The target is nitrogen fixation protein NIFU from Mycoplasmatota.

Target sequence: MHFNPNQAREIIMKHYMQPNNRENLDPNQETKTYFSNTCSDKLDLQLYWDGEILKDAKFQGNGCAIFVASTDIFLSLIQNKTKTEITELAKLFNKFVNQEELSQTKINQLENLWVFYNVKTHLNRVACATLTSNTFINEK

Starting antibody Fv, with each chain numbered sequentially: VH: EVQLQQSGAELVKPGASVKLSCTASGFTYPIRYFHWVKQRPEQGLEWIGRIDSASGETKYDPKFQGKATITADTSSNSAYLQLSSLTSEDTAVYYCSRLPTRFSTDYWGQGTLVTVSA VL: DIQMTQSPSSLSASLGGKVTITCKASQDVNNFLAWYQHKPGKGPRLLIHYASSLAPGIPSRFSGSGSGRDYSFSISNLEPEDIATYYCLQYQLPSTFGGGTKLEIK

Here is the predicted structure of the unmutated complex.
């Protein structure tokens, strides 16, 4: 993969400063709260399902730019996908941020999540980048 | 058929208490948030409060603080409204409801008439 | 505590006409606002939720709009079954109904 760190920084800051999926949470919708074990990130997540298809997702929380941007980008990616597709994308993203070798076709499935390619080696922020996506792995 | 089934009409004396019930049936998942609403012709609709049936946490309109107590039973997916120190101003129809979300419709019980009369 | 001011308290309109009802909140309710129809002897009926979303089975002649503190509800092509009292509900917590609007059709 050819990684452009300047473009990645710009995209991360855009989603940190102007997230599309961060908003006031619906008072009548269940909120699931998650904490990082290794940093101070807190995720409050609301999911809107139609059967197996995710129709919308909104979040609130506190955390670093990597946490906020990865959450916003991931929630945008998974719109209108099935639970199975979302779990597969989350697992693929784990492989990607751990710098496992992936085909360009697999990397393309991650869309804007490519911006987190170096979080393991340069920022050591894998936990921040994957907190939200990992909530969809083994979801009950 | 999904429904919220409420207990029957009550005729009670001033100063007494009454406990109304609401049971959810036919839902794919148990109702988590039960709301109670008071209806009198001249006062319209008044929101009383809500319970989170999973945690037991309640929220009330300040006007009903001390008048109303909302409880729930998760095993039967039921909620209850207790009204204390009844006066004639408590004569009303009481509804239980699951209120809408961004993507979900609501559900209402049939209402329970409480009549407070000497 | 959020106060809801609903206007007008009553109105009269002709069959086939259009009416508009407003609700103003004392603070931002972030589109967590519903519109209900209420008829004597029946439970409240949801028409609009999340400010503008039409509830299932409700005809498109019912509509809602607004944001922040200011919300509107309209009924076009009025029919006799539209005779009712209409309420807004802001459903943040604590939730608050508007005072209601009695609609007559002449």
């Amino acid at each position: 993969m050819h990684f452009n760190p300047n473009q990645a920084r710009e995209i991360i800051m855009k989603h940190y400063m102007q997230p599309n999926n961060r908003e006031n949470l619906d008072p009548n919708q269940e909120t699931k709260t998650y904490f990082s074990n290794t940093c101070s990130d807190k995720l409050d997540l609301q999911l809107y399902w139609d059967g197996e298809i995710l129709k919308d997702a909104k979040f609130q929380g506190n955390g670093c730019a990597i946490f906020v941007a990865s959450t916003d980008i991931f929630l945008s990616l998974i719109q209108n996908k099935t639970k199975t597709e979302i779990t597969e994308l989350a697992k693929l993203f784990n492989k990607f941020v751990n710098q496992e070798e992936l085909s360009q076709t697999k990397i393309n499935q991650l869309e804007n999540l490519w911006v987190f390619y170096n979080v393991k080696t340069h920022l050591n922020r894998v936990a921040c980048a994957t907190l939200t996506s990992n909530t969809f792995i083994n979801e009950k | 058929e999904v429904q919220l089934q409420q207990s029957g009409a009550e005729l009670v004396k001033p100063g007494a208490s009454v406990k109304l019930s609401c049971t959810a049936s036919g839902f794919t998942y148990p109702i988590r948030y039960f709301h109670w609403v008071k209806q009198r012709p001249e006062q319209g609709l008044e929101w009383i409060g809500r319970i989170d049936s999973a945690s037991g946490e309640t929220k009330y309109d300040p006007k009903f603080q001390g008048k109303a107590t909302i409880t729930a039973d998760t095993s039967s997916n039921s909620a209850y409204l207790q009204l204390s120190s009844l006066t004639s101003e408590d004569t009303a129809v009481y509804y239980c409801s699951r209120l809408p979300t961004r993507f979900s419709t609501d559900y209402w019980g049939q209402g329970t008439l409480v009549t407070v009369s000497a | 505590d959020i106060q809801m001011t609903q206007s007008p308290s009553s109105l009269s309109a002709s069959l086939g006409g259009k009416v508009t009802i407003t609700c103003k909140a004392s603070q931002d309710v972030n589109n967590f606002l519903a519109w209900y129809q209420h008829k004597p002897g029946k439970g409240p009926r949801l028409l609009i939720h999340y400010a503008s979303s039409l509830a299932p089975g409700i005809p498109s002649r019912f509509s809602g709009s607004g944001s922040g503190r200011d919300y509107s509800f309209s009924i076009s092509n009025l029919e006799p079954e539209d005779i009712a009292t209409y309420y807004c509900l802001q459903y943040q917590l604590p939730s608050t109904f508007g005072g209601g609007t009695k609609l007559e059709i002449k």

All structures here are computed models of the complex, so every binding outcome is a prediction rather than a measurement.

The first variant is light Y91W in CDR-L3, where the tyrosine only grazes target D26, P27 and N28. Predicted binding is stronger, and this becomes the running best. Tryptophan rests against those residues and hydrogen bonds to D26, although heavy H35 loses its hydrogen bond to target N28. The larger ring probably reaches a loop surface that tyrosine cannot cover.

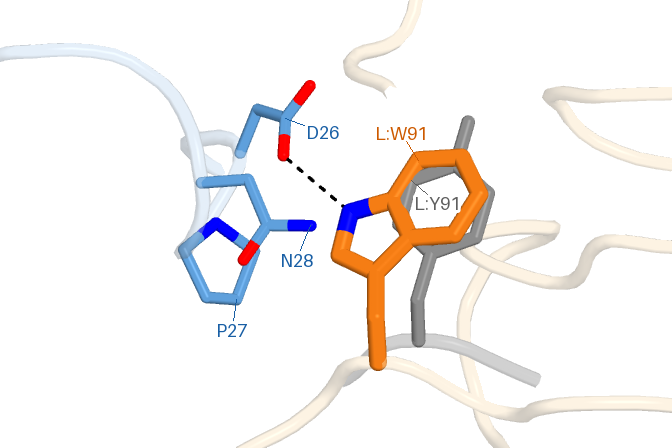
Light Y91W beside target D26, P27 and N28, with the old side chain in gray, the new one in orange and target residues in blue. These views use one predicted model apiece and draw its polar contacts as dashes; the text counts only contacts that most of the models share.

Next, heavy Y33R in CDR-H1 is paired with heavy P100G in CDR-H3. The tyrosine lies against target N28, and the proline makes a backbone hydrogen bond to it. The pair is predicted to impair binding greatly and is dropped. Glycine keeps the backbone bond and heavy T101 gains contact with target Q29, but arginine only skims target P27 through E30. Lost aromatic packing, a floppier CDR-H3 or both could be responsible.

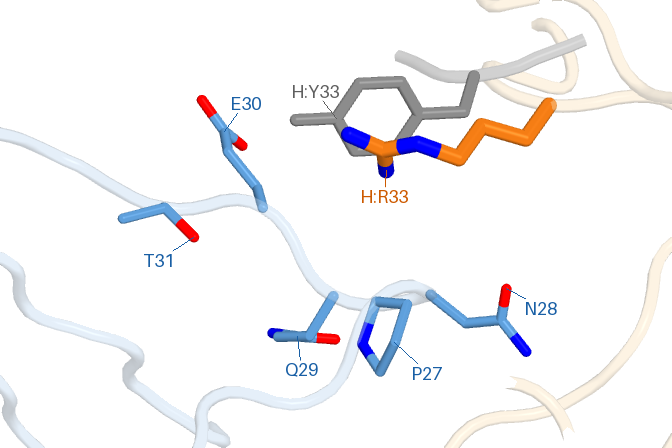
Heavy Y33R along target P27 through T31.

Light N30S shortens a CDR-L1 residue that touches and hydrogen bonds to target N24. Predicted binding is essentially unchanged, so the running best keeps asparagine. Serine holds the hydrogen bond without the packing, suggesting that this packing contributes little.

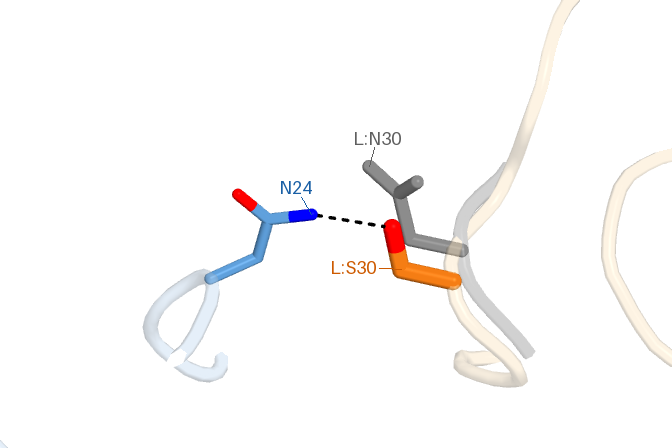
Light N30S next to target N24.

Light F32K replaces a CDR-L1 ring lying across target N24, L25, D26 and P27. Predicted binding is much weaker, and phenylalanine stays. The complex cannot be modeled reliably, so there are no new contacts to interpret, though a flexible, charged chain is plausibly a poor substitute for a flat ring.

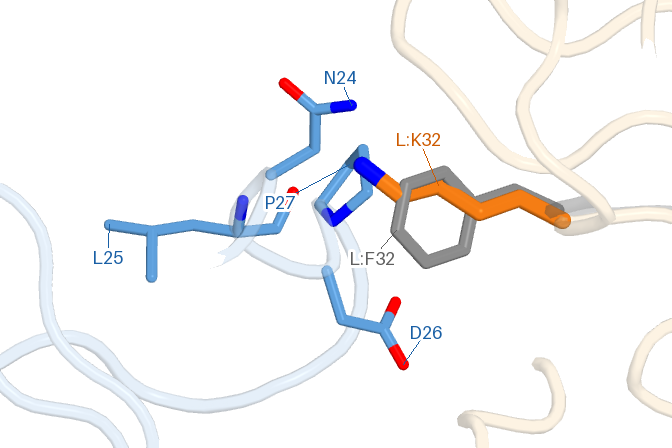
Light F32K laid onto the earlier design's pose, with target N24 through P27.

Light N30S returns alongside light F32I, changing both the asparagine bonded to target N24 and the ring covering target N24 through P27. This variant is predicted to impair binding severely and is discarded. Serine keeps its hydrogen bond and heavy H35 regains its bond to target N28, but isoleucine reaches only target D26. Since N30S alone is neutral, the lost ring is the likely cause.

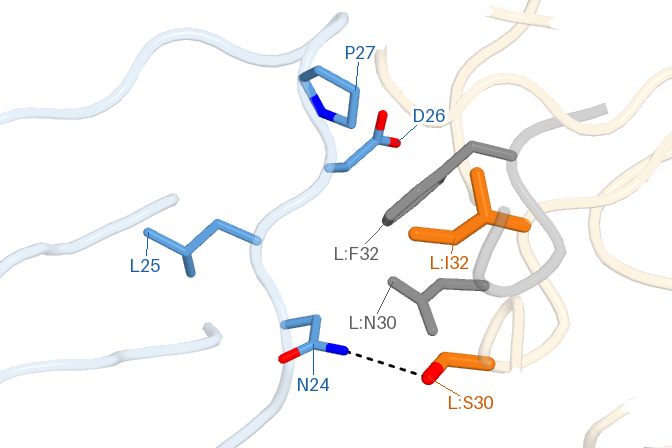
Light F32I and N30S against target N24 through P27.

Light W91Q exchanges the tryptophan that bonds to target D26 and covers D26 through N28. Predicted binding weakens, so tryptophan remains. Glutamine only brushes target P27 and N28. Heavy H35 recovers its bond to target N28, but heavy P100 loses its own, light F32 leaves target N24, and light L93 leaves target P27. The indole may therefore help seat the whole loop.

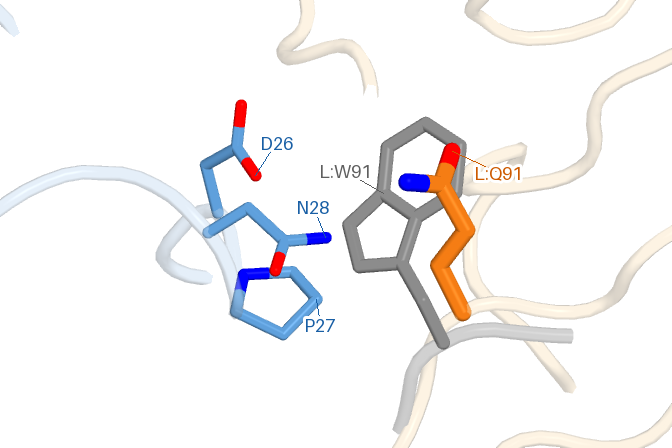
Light W91Q with target D26, P27 and N28.

The next variant combines heavy R102Q and light N31K. The CDR-H3 arginine forms a salt bridge with target E23 and a backbone hydrogen bond to D26, while sitting near the target's positive K58. The CDR-L1 asparagine has no steady target contact. Together the mutations are predicted to improve binding, and both enter the running best. Glutamine gives up the salt bridge, keeps the backbone bond and hydrogen bonds to K58, while light K31 makes no lasting contact. Turning repulsion into a hydrogen bond is a plausible explanation, but neither mutation is tested alone.

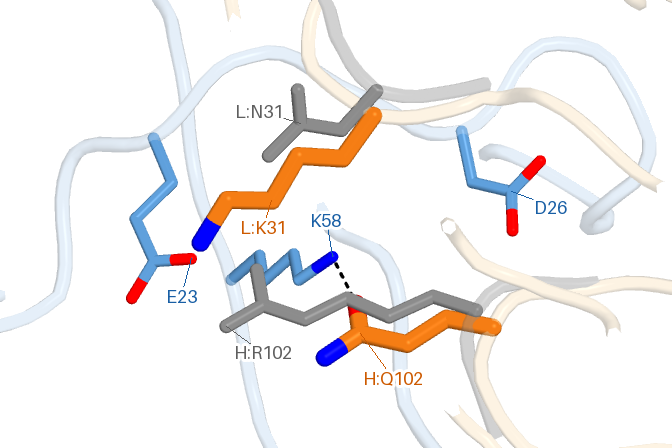
Heavy R102Q and light N31K, shown with target E23, D26 and K58.

Heavy T101P alters a CDR-H3 threonine resting against target N28. Predicted binding is far weaker, and the mutation is left behind. No dependable pose emerges to explain why. Proline removes a backbone NH and restricts the chain, which might distort a loop whose neighboring residues bond to the target through their backbones.

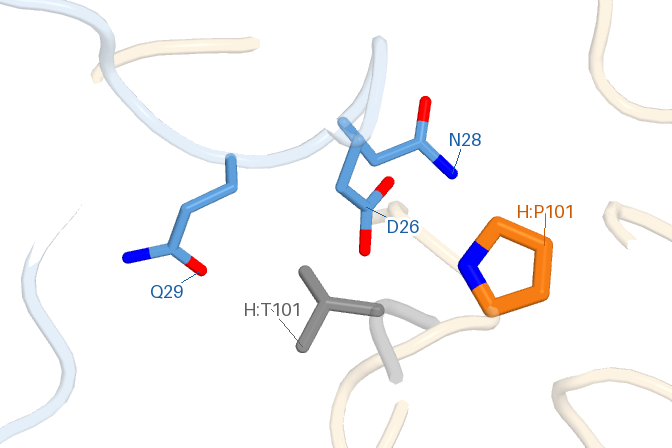
Heavy T101P laid onto the earlier design's pose, near target D26, N28 and Q29.

Heavy L99F and heavy T101I come together in CDR-H3, where the leucine grazes target N28 and the threonine sits against it. The result is much weaker predicted binding, so neither is kept. Phenylalanine still hardly reaches N28, while isoleucine contacts target D26 and N28. Heavy H35 regains its N28 bond, but heavy P100 loses its backbone bond and light W91 its packing against D26. The added bulk may shift the target loop.

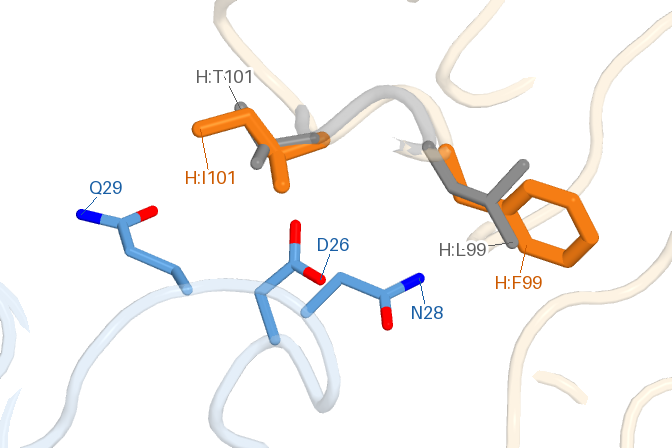
Heavy T101I and L99F near target D26, N28 and Q29.

Light F32M puts a flexible hydrophobic chain in place of the ring spanning target N24 through P27. It is predicted to impair binding and is not adopted. Methionine covers only D26 and P27, and light N30 loses its hold on target N24, although the heavy H35 bond to target N28 returns. Hydrophobicity alone seems insufficient without the ring's breadth.

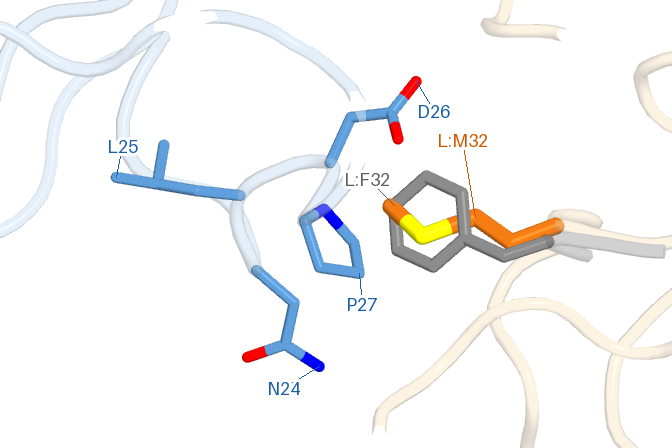
Light F32M beside target N24 through P27.

Heavy H35W enlarges a CDR-H1 histidine that scarcely meets target N28 in the running best. Predicted binding becomes far weaker, so histidine stays. Tryptophan hydrogen bonds to N28, and heavy L99 now presses against that residue too. These gains do not explain the result.

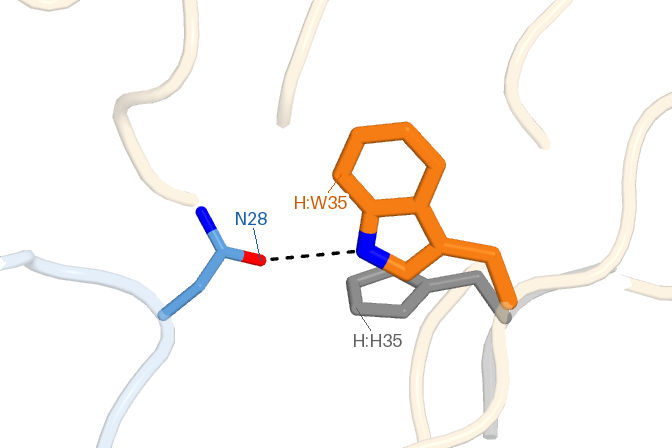
Heavy H35W at target N28, with the old binder laid onto the new pose.

Heavy Q102R and light W91Y restore two starting residues, replacing the glutamine bonded to target D26 and K58 and the tryptophan covering target D26 through N28. The reversal is predicted to impair binding sharply and is set aside. Arginine recovers the salt bridge with target E23 but again sits near K58, while tyrosine contacts only P27. Light K31 is still present, so the loss supports the value of at least one of the two replaced residues.

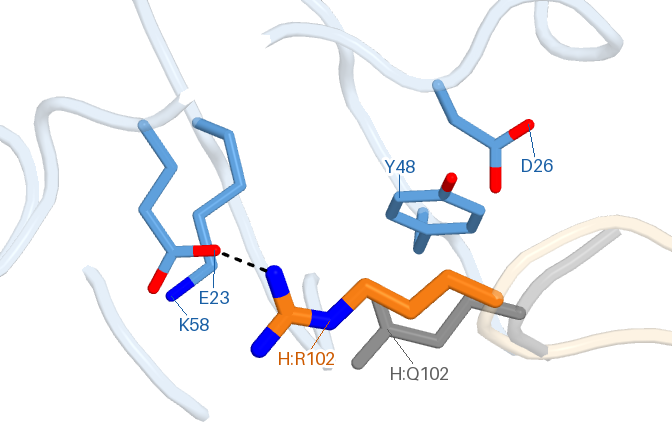
Heavy Q102R among target E23, D26, Y48 and K58.

Heavy R32L in CDR-H1 is combined with light L93F in CDR-L3. The arginine forms a salt bridge with target E30, and the light-chain leucine touches target P27. Predicted binding is much weaker, leaving the running best as it is. Heavy L32 touches E30 but cannot pair with its charge, and light F93 finds no steady contact. Either loss could matter.

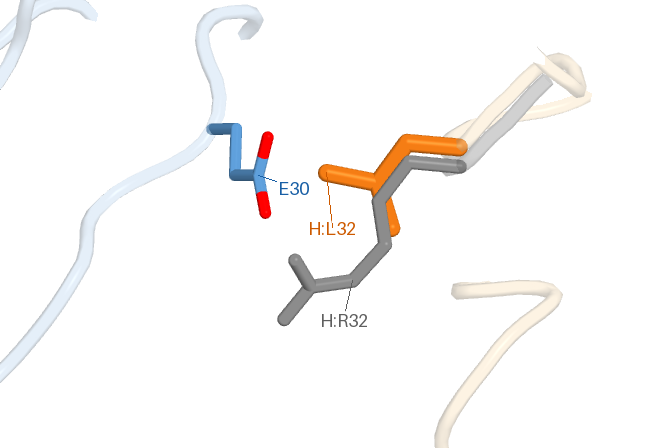
Heavy R32L next to target E30.

Heavy Y33F and heavy F103H change the CDR-H1 tyrosine against target N28 and the CDR-H3 phenylalanine against the target's strand residues Y48 and D56. Predicted binding is stronger, and both join the running best. Heavy F33 contacts target N28 and Q29, while heavy H103 keeps the old packing and adds a hydrogen bond to D56. Each retains a ring, and a polar one plausibly suits the aspartate, but their contributions cannot be separated.

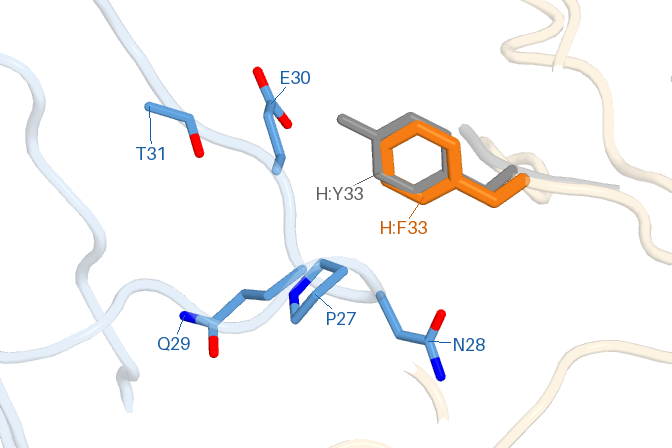
Heavy Y33F along target P27 through T31.

Light W91I substitutes a branched aliphatic chain for the indole that bonds to target D26 and lies over D26 through N28. It is predicted to impair binding, so tryptophan is retained. Isoleucine only skims P27 and N28, while heavy H35 bonds to N28 again. Like glutamine and tyrosine, it apparently lacks the indole's reach.

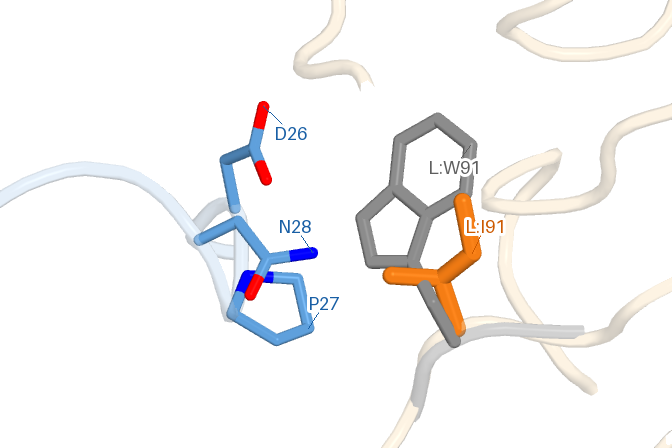
Light W91I with target D26, P27 and N28.

Heavy P100D replaces the proline whose backbone hydrogen bonds to target N28. Predicted binding is far weaker, and proline stays. The model yields no trustworthy pose, so any reason is tentative: CDR-H3 may lose useful rigidity, or the new charge may be poorly accommodated.

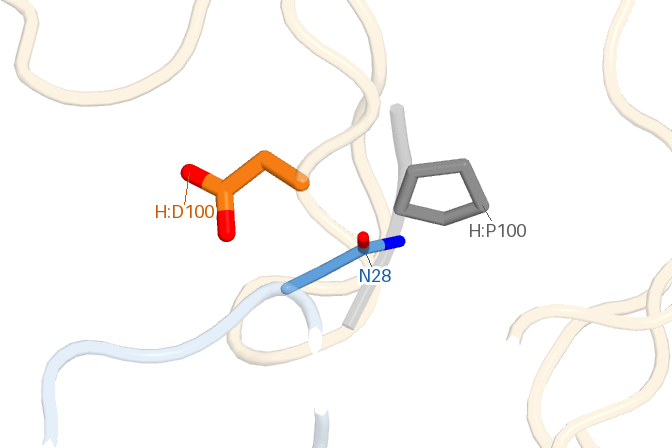
Heavy P100D laid onto the earlier design's pose, beside target N28.

The best design overall carries heavy Y33F, R102Q and F103H with light N31K and Y91W. Its predicted binding is much stronger than that of the starting Fv, and its interface is modeled with confidence.

Final sequence: VH: EVQLQQSGAELVKPGASVKLSCTASGFTYPIRFFHWVKQRPEQGLEWIGRIDSASGETKYDPKFQGKATITADTSSNSAYLQLSSLTSEDTAVYYCSRLPTQHSTDYWGQGTLVTVSA VL: DIQMTQSPSSLSASLGGKVTITCKASQDVNKFLAWYQHKPGKGPRLLIHYASSLAPGIPSRFSGSGSGRDYSFSISNLEPEDIATYYCLQWQLPSTFGGGTKLEIK

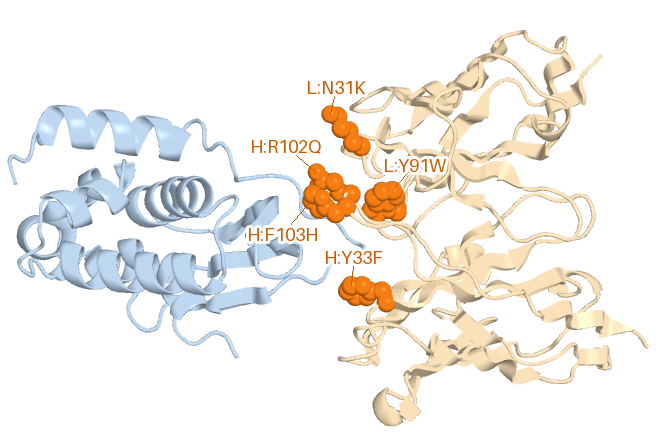
The whole final complex, with the target in pale blue, the binder in pale orange and side chains that differ from the start as orange spheres.

For this target, the predictions favor broad aromatic coverage of the loop from N24 to E30. That means phenylalanine at light 32, tryptophan at light 91 with its hydrogen bond to target D26, and probably a ring at heavy 33. Around them, the favored design keeps heavy R32 paired with target E30, light L93 against target P27, and heavy R50, which is never varied, bonded to the P27 backbone. Light 30 accepts asparagine or serine as a partner for target N24.

In CDR-H3, the predictions favor keeping heavy P100 and T101 against target N28, followed by hydrogen-bonding partners for the target's strands: heavy Q102 for K58 and heavy H103 for D56, though both come from paired mutations. They argue against smaller or nonaromatic residues at light 32 and 91, adding or removing proline at heavy 100 and 101, and extra bulk around target N28. An added hydrogen bond is not enough to judge a variant by, since the one from heavy 35 to target N28 appears repeatedly in variants with weaker predicted binding.